# Mutating a helical minibinder against a DoxX family protein

The starting design was a 67-residue minibinder that lay against the helices of its target, a DoxX family protein from Bacteroidota.

Target sequence: MRKKNSSLLFTWSYYTSTLFFTFIILFSVGNYLFNNDFIREGFIKMGYPTYIIYPLAAVKMVGLAVIWSRKQNLLFGLAYAGFFYNCILAAFAHLMIHDNGQWFAVAALILIVISYFTSNHSLYKKSNNGSSTENEVGV

Starting binder sequence: SKKEEAKKIVLSPKEIIDKIYEEFEELAKKYLKKNPGDGAIAIFMATGFHIEQVYYIEPMLEAVENQ

Predicted structure:
Amino acid sequence: MRKKNSSLLFTWSYYTSTLFFTFIILFSVGNYLFNNDFIREGFIKMGYPTYIIYPLAAVKMVGLAVIWSRKQNLLFGLAYAGFFYNCILAAFAHLMIHDNGQWFAVAALILIVISYFTSNHSLYKKSNNGSSTENEVGV
Amino acid sequence: SKKEEAKKIVLSPKEIIDKIYEEFEELAKKYLKKNPGDGAIAIFMATGFHIEQVYYIEPMLEAVENQ
């Protein structure tokens, strides 16, 4: 017997995954702001100015704000796509340098995927009736 | 010219990322007219994600070359 709890389950899954992902990103931002010696060395080696670490931290914070806004618009899609792709690339980067940091990136990737699919469920209408088809333009 | 075509078979990961964000920034500029606030935020986020993703790619390329 499938109970009405399925909607509640998706809501709890959304908040749980999104909160844990938020903590992972906040941890990353903290490292950018307060423990960036290693990151700076990487940027210098690539020829980038090291002060861009601070605008990059701001981008992460803006992306989190967009995700939590839950407005299904261009920004919402960009934030999820950007974080999703970042997690994939971070996982490969850590694998290539053998620092065992890929597990953080994999965990974040799983969390963002769960957050994305459960966020759509809370806004889901089965496109009930044909007219709702236009409401599927988001993401 | 055949040599040039053969060299252009595979795009580098950086070229792919640059092309994706180039196209997205054009889309964001298009939406600036309709919602200037959201458009500006979209460009800011796209630029930041672009730089960070290039940052992740460069060490992978160097690791391969140091073989």

The binder's second helix supplied most of a largely hydrophobic interface. Its F44, M45 and F49 covered a surface including target V59, V62 and L78, while its Y55 and Y56 met target F43 and L89, respectively. Binder E52 and Q53 hydrogen-bonded to target N86, and binder E52 and E62 formed salt bridges with target K60 and K45. The first helix rested on target L74 and L78.

All structures and outcomes described here were computed, and none was confirmed by experiment. Each trial was compared with the parent sequence, meaning the best design up to that point.

## Trial 1: P59L

With P59L, the modelled interaction became much stronger. Both proline and leucine at this second-helix position touched target M46, so a change of partner did not explain the gain. Proline lacks the backbone amide hydrogen that helical hydrogen bonding requires, and leucine probably allowed a more regular helix while offering more nonpolar surface. The mutation was carried forward.

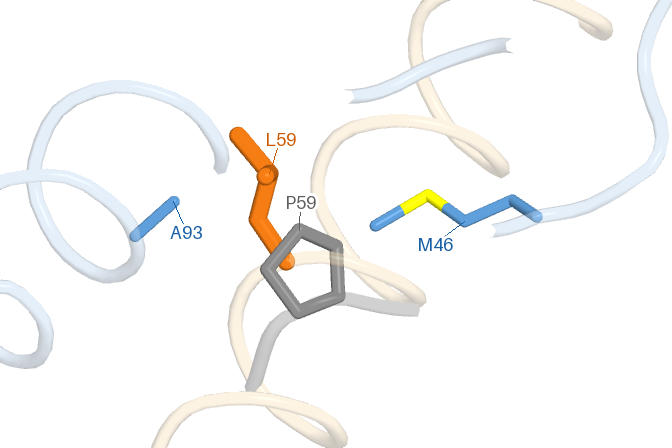
Binder mutation P59L beside target M46 and A93, with the old side chain in gray, the new one in orange and target residues in blue. These views use one predicted model apiece and draw its polar contacts as dashes; only those that persist from model to model count as bonds in the text.

## Trial 2: P13M

P13M ranked far higher than the parent sequence and was kept. In the first helix, proline had made no consistent contact with the target, whereas methionine reached target F92. A flexible, sulfur-containing side chain suits an aromatic ring, and removing proline may also have helped the helix. Elsewhere, binder I51 gained target F43 and Y48, while binder Q53 lost its hydrogen bond to the backbone of target G82.

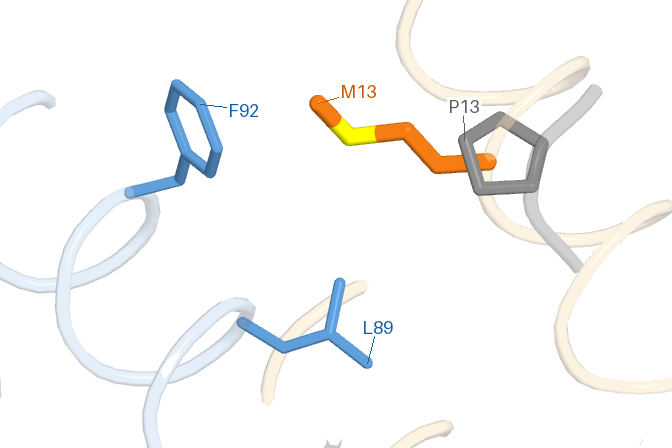
Binder mutation P13M near target L89 and F92.

## Trial 3: D38I and M45W

Together, D38I and M45W were expected to reduce affinity greatly, and both were discarded. Binder position 38 stayed against target L75. Further along the second helix, tryptophan kept methionine's partners and added target V59 and G63, but neighbouring binder F44 lost target A58 and V62. The bulky indole may have displaced F44, although the loss of aspartate could also have contributed.

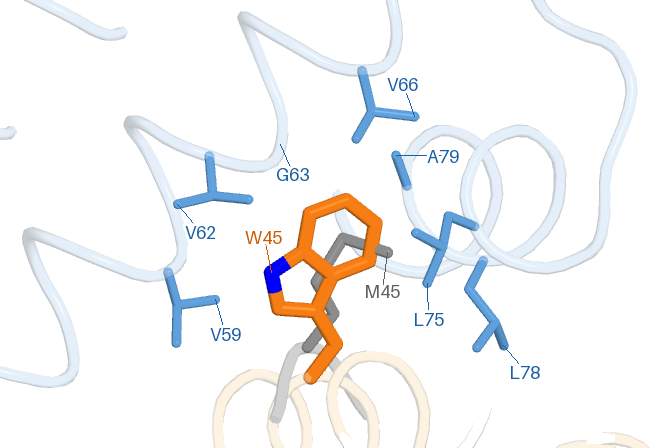
Binder mutation M45W among target V59, V62, G63, V66, L75 and A79.

## Trial 4: I20L

I20L left the ranking essentially unchanged and was not adopted. Either isomer lay against target Y85 from the first helix, suggesting that this contact was insensitive to where the side chain branched.

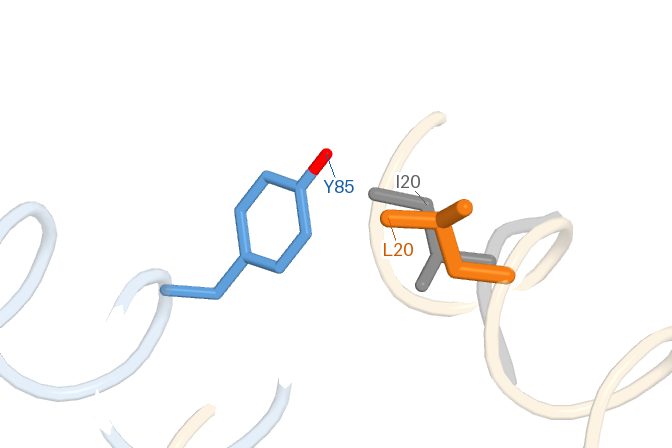
Binder mutation I20L beside target Y85.

## Trial 5: A42I

A42I weakened the modelled interaction, so alanine stayed. This second-helix alanine had only grazed target L75 and L78, whereas isoleucine pressed against target L74 and L75. Among other shifts, binder D38 lost target L75, and binder L59 exchanged target A93 for I97. The larger side chain may have altered how the whole helix was seated.

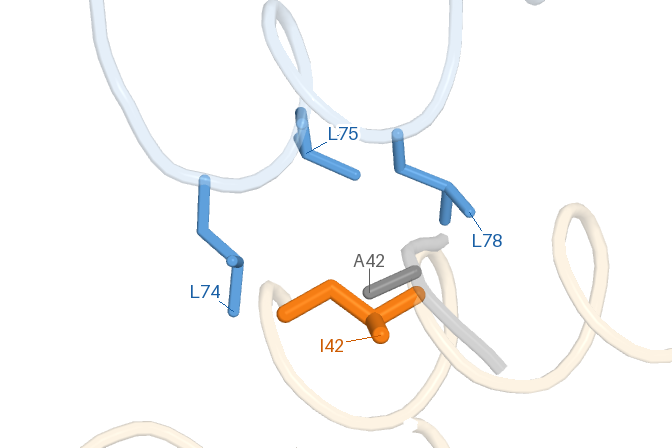
Binder mutation A42I near target L74, L75 and L78.

## Trial 6: V54I

Predicted affinity was about the same with V54I, and the parent sequence stood. Valine in the second helix already touched target M46, and the extra carbon of isoleucine found no further partner.

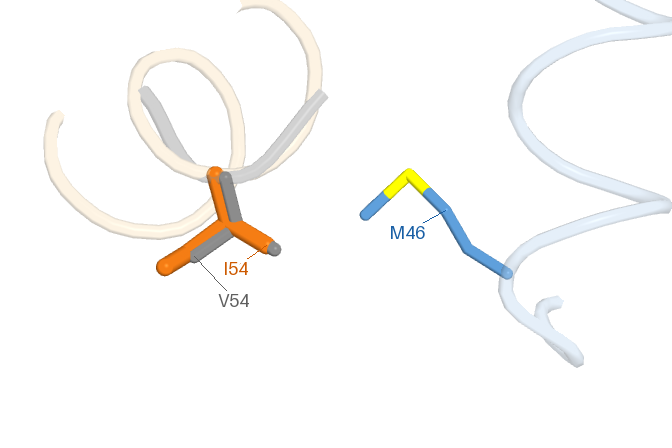
Binder mutation V54I beside target M46.

## Trial 7: Q53V

Q53V ranked level with the parent sequence and was not retained. Valine, in the middle of the second helix, kept the contact with target L89 but could not replace glutamine's hydrogen bond to target N86. Binder E52 also lost its bond to that asparagine. New first-helix contacts may have compensated, including a hydrogen bond from binder Y21 to the backbone of target G82.

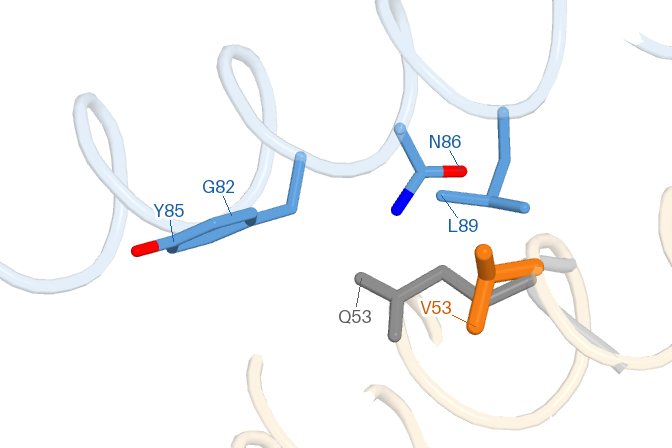
Binder mutation Q53V with target G82, Y85, N86 and L89.

## Trial 8: I17Y

I17Y made no appreciable difference to the modelled interaction. Isoleucine in the first helix had touched target L89; tyrosine also lay against target Y85 and hydrogen-bonded to its backbone. Binder F49, however, lost target V59 and A79, so gains and losses may have cancelled. Isoleucine remained.

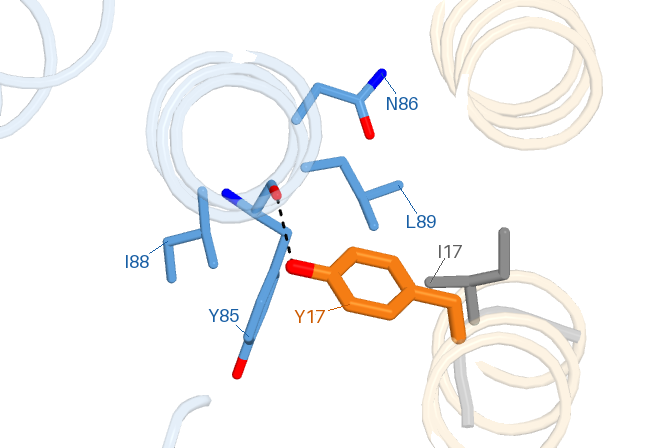
Binder mutation I17Y near target Y85, N86, I88 and L89.

## Trial 9: Y55I

Y55I was expected to reduce affinity and was dropped. From the second helix, tyrosine had spanned target I39, G42, F43 and M46, but isoleucine reached only the last two. Binder I51 also lost target F43 and Y48. The shorter, branched side chain seemed a poor substitute for a broad ring on this patch.

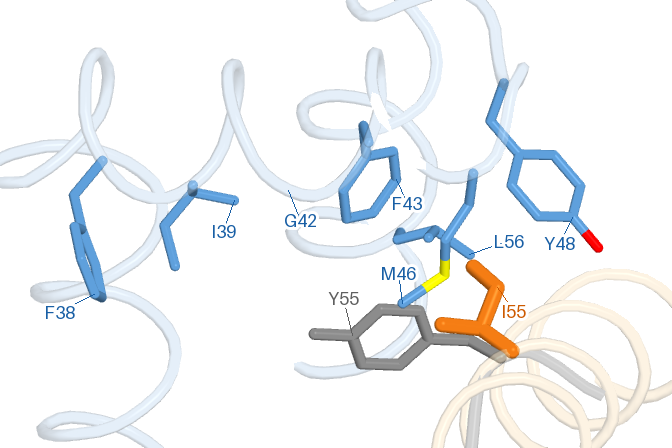
Binder mutation Y55I facing target I39, G42, F43 and M46.

## Trial 10: I51L

The I51L variant ranked about the same as the parent sequence and did not replace it. Leucine preserved this second-helix position's contacts with target F43, Y48 and L56 and added target I52, while binder E52 lost target L56. Either aliphatic residue appeared adequate here.

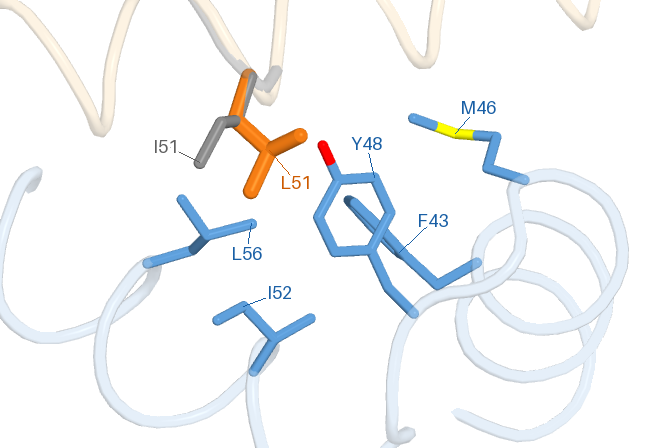
Binder mutation I51L among target F43, Y48, I52 and L56.

## Trial 11: F24W and Q53V

When F24W was combined with Q53V, the modelled interaction got weaker, and the pair was set aside. In the first helix, tryptophan retained target L78 and A81 and extended to target G82 and Y85. Binder V53 also touched target Y85, while the hydrogen bonds from binder positions 52 and 53 to target N86 disappeared. Because Q53V alone had been neutral, the cost arose from either tryptophan or the combination.

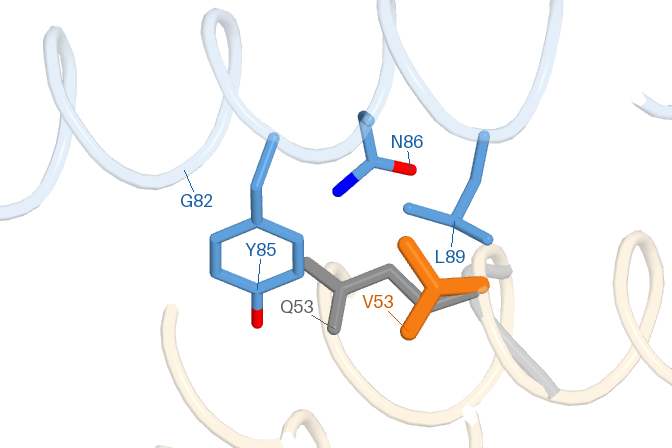
Binder mutation Q53V beside target G82, Y85, N86 and L89.

## Trial 12: F24W

On its own, F24W left predicted affinity about where it was and was not adopted. Tryptophan again kept phenylalanine's partners, but this time added target L74 and G77. Thus two individually tolerated mutations had been unfavorable together, perhaps because both side chains crowded the region around target Y85.

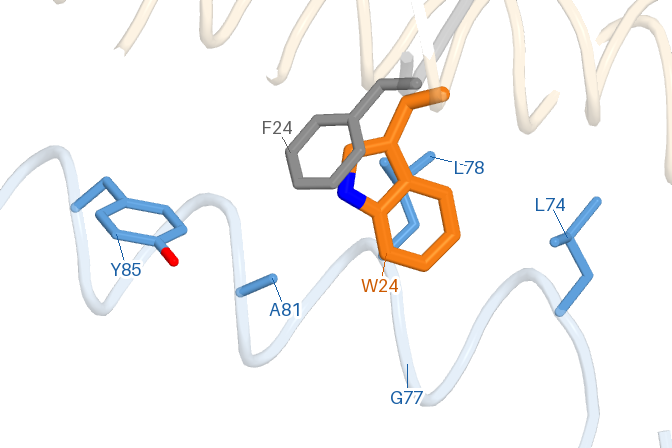
Binder mutation F24W near target L74, G77, L78 and A81.

## Trial 13: Y31E and E58F

Y31E and E58F together were expected to enhance affinity, and both entered the parent sequence. Binder position 31, in the first helix, touched target L74 before and after. At position 58 in the second helix, glutamate had met only target M46, whereas phenylalanine also covered target G42 and K45. Binder Q53 regained its hydrogen bond to the backbone of target G82.

An aromatic ring can lie over the surface left open by glycine and along the hydrocarbon part of lysine. That offered a plausible explanation, but neither mutation was tested alone.

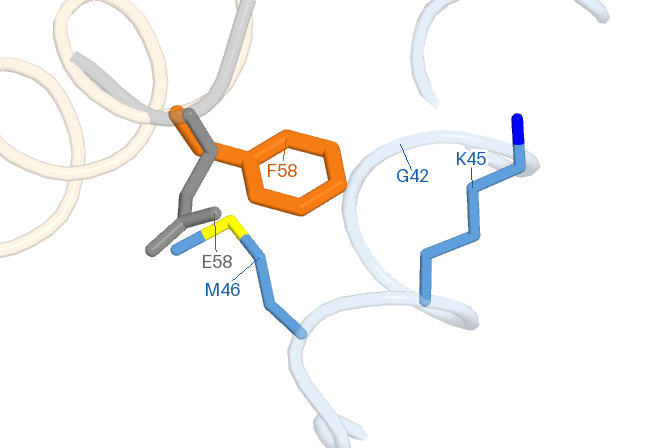
Binder mutation E58F with target G42, K45 and M46.

## Trial 14: M45F

The modelled interaction held steady with M45F, so methionine was retained. Phenylalanine kept target V62, V66, L75 and A79 and added target G63, while binder F44 lost target V62. This second-helix site evidently accepted a ring smaller than tryptophan's, though without benefit.

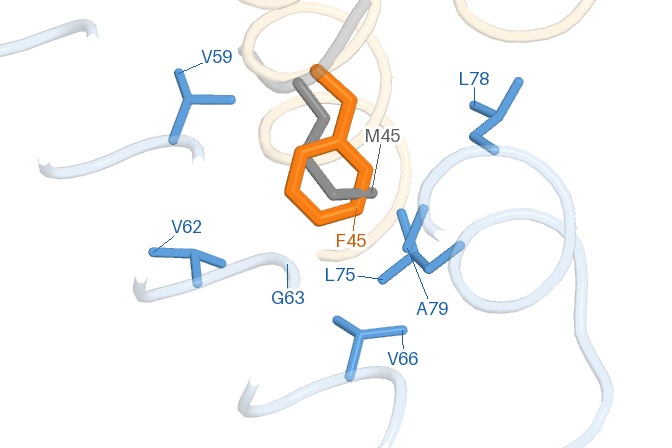
Binder mutation M45F among target V62, G63, V66, L75 and A79.

## Trial 15: M13Y and Y55L

The variant carrying M13Y and Y55L ranked lower and was rejected. Binder position 13 still touched target F92, and leucine at 55 kept all of tyrosine's partners, so the direct contacts did not explain the decline. Nearby, binder I51 lost target Y48 and binder F58 lost target G42. As with Y55I, removing the ring may have unsettled its neighbours, although M13Y could have shared responsibility.

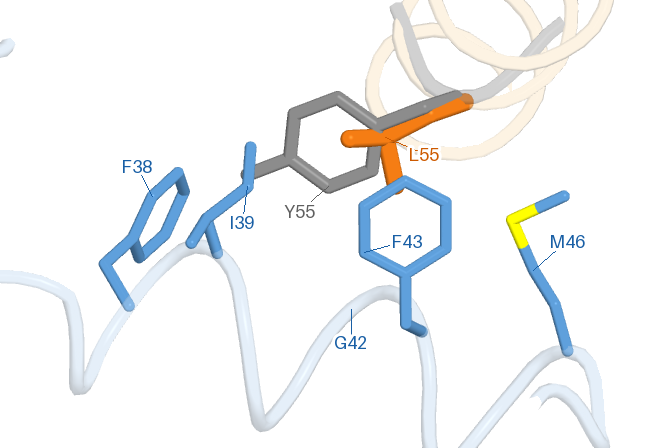
Binder mutation Y55L facing target I39, G42, F43 and M46.

## Trial 16: E31Y and F58Y

E31Y with F58Y weakened the modelled interaction, leaving the parent sequence in place. The restored tyrosine at binder position 31 touched target L74, as glutamate had, but binder L27 lost that contact. Tyrosine at 58 kept target K45 and M46 but no longer reached target G42. Its hydroxyl may have shifted the ring, or glutamate may have been preferable at 31; the paired change could not separate these possibilities.

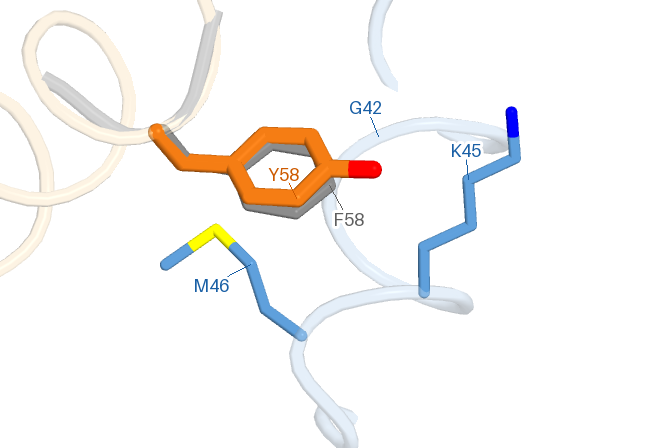
Binder mutation F58Y near target G42, K45 and M46.

## The final design and what the target wants

The best design came from trial 13. It carried P13M, Y31E, E58F and P59L, ranked far higher than the start and had a confidently predicted interface.

Final binder sequence: SKKEEAKKIVLSMKEIIDKIYEEFEELAKKELKKNPGDGAIAIFMATGFHIEQVYYIFLMLEAVENQ

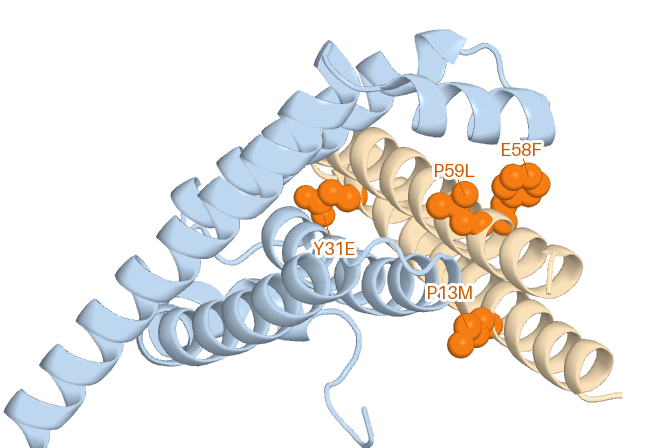
The whole final complex, with the target in pale blue, the binder in pale orange and side chains that differ from the start as orange spheres.

The predictions favored a hydrophobic second helix, with binder F44, M45, F49, I51, Y55, Y56 and M60 carrying much of the interface. Within it, binder E52 and Q53 supplied polar partners for target K60 and N86, although Q53 alone was replaceable by valine. The largest gains came from exchanging prolines for helix-compatible nonpolar residues: leucine at 59, which finally lay against target F38 and A93, and methionine at 13, against target F92. Around target G42 and M46, the models favored binder tyrosine at 55 and phenylalanine at 58, the latter tested only alongside E31.

Similar hydrophobic residues were interchangeable at binder positions 20, 51 and 54, and larger rings introduced singly at 17, 24 or 45 brought no advantage. The predictions argued against enlarging binder A42 to isoleucine, replacing the Y55 ring with an aliphatic side chain, and combining D38I with M45W or F24W with Q53V.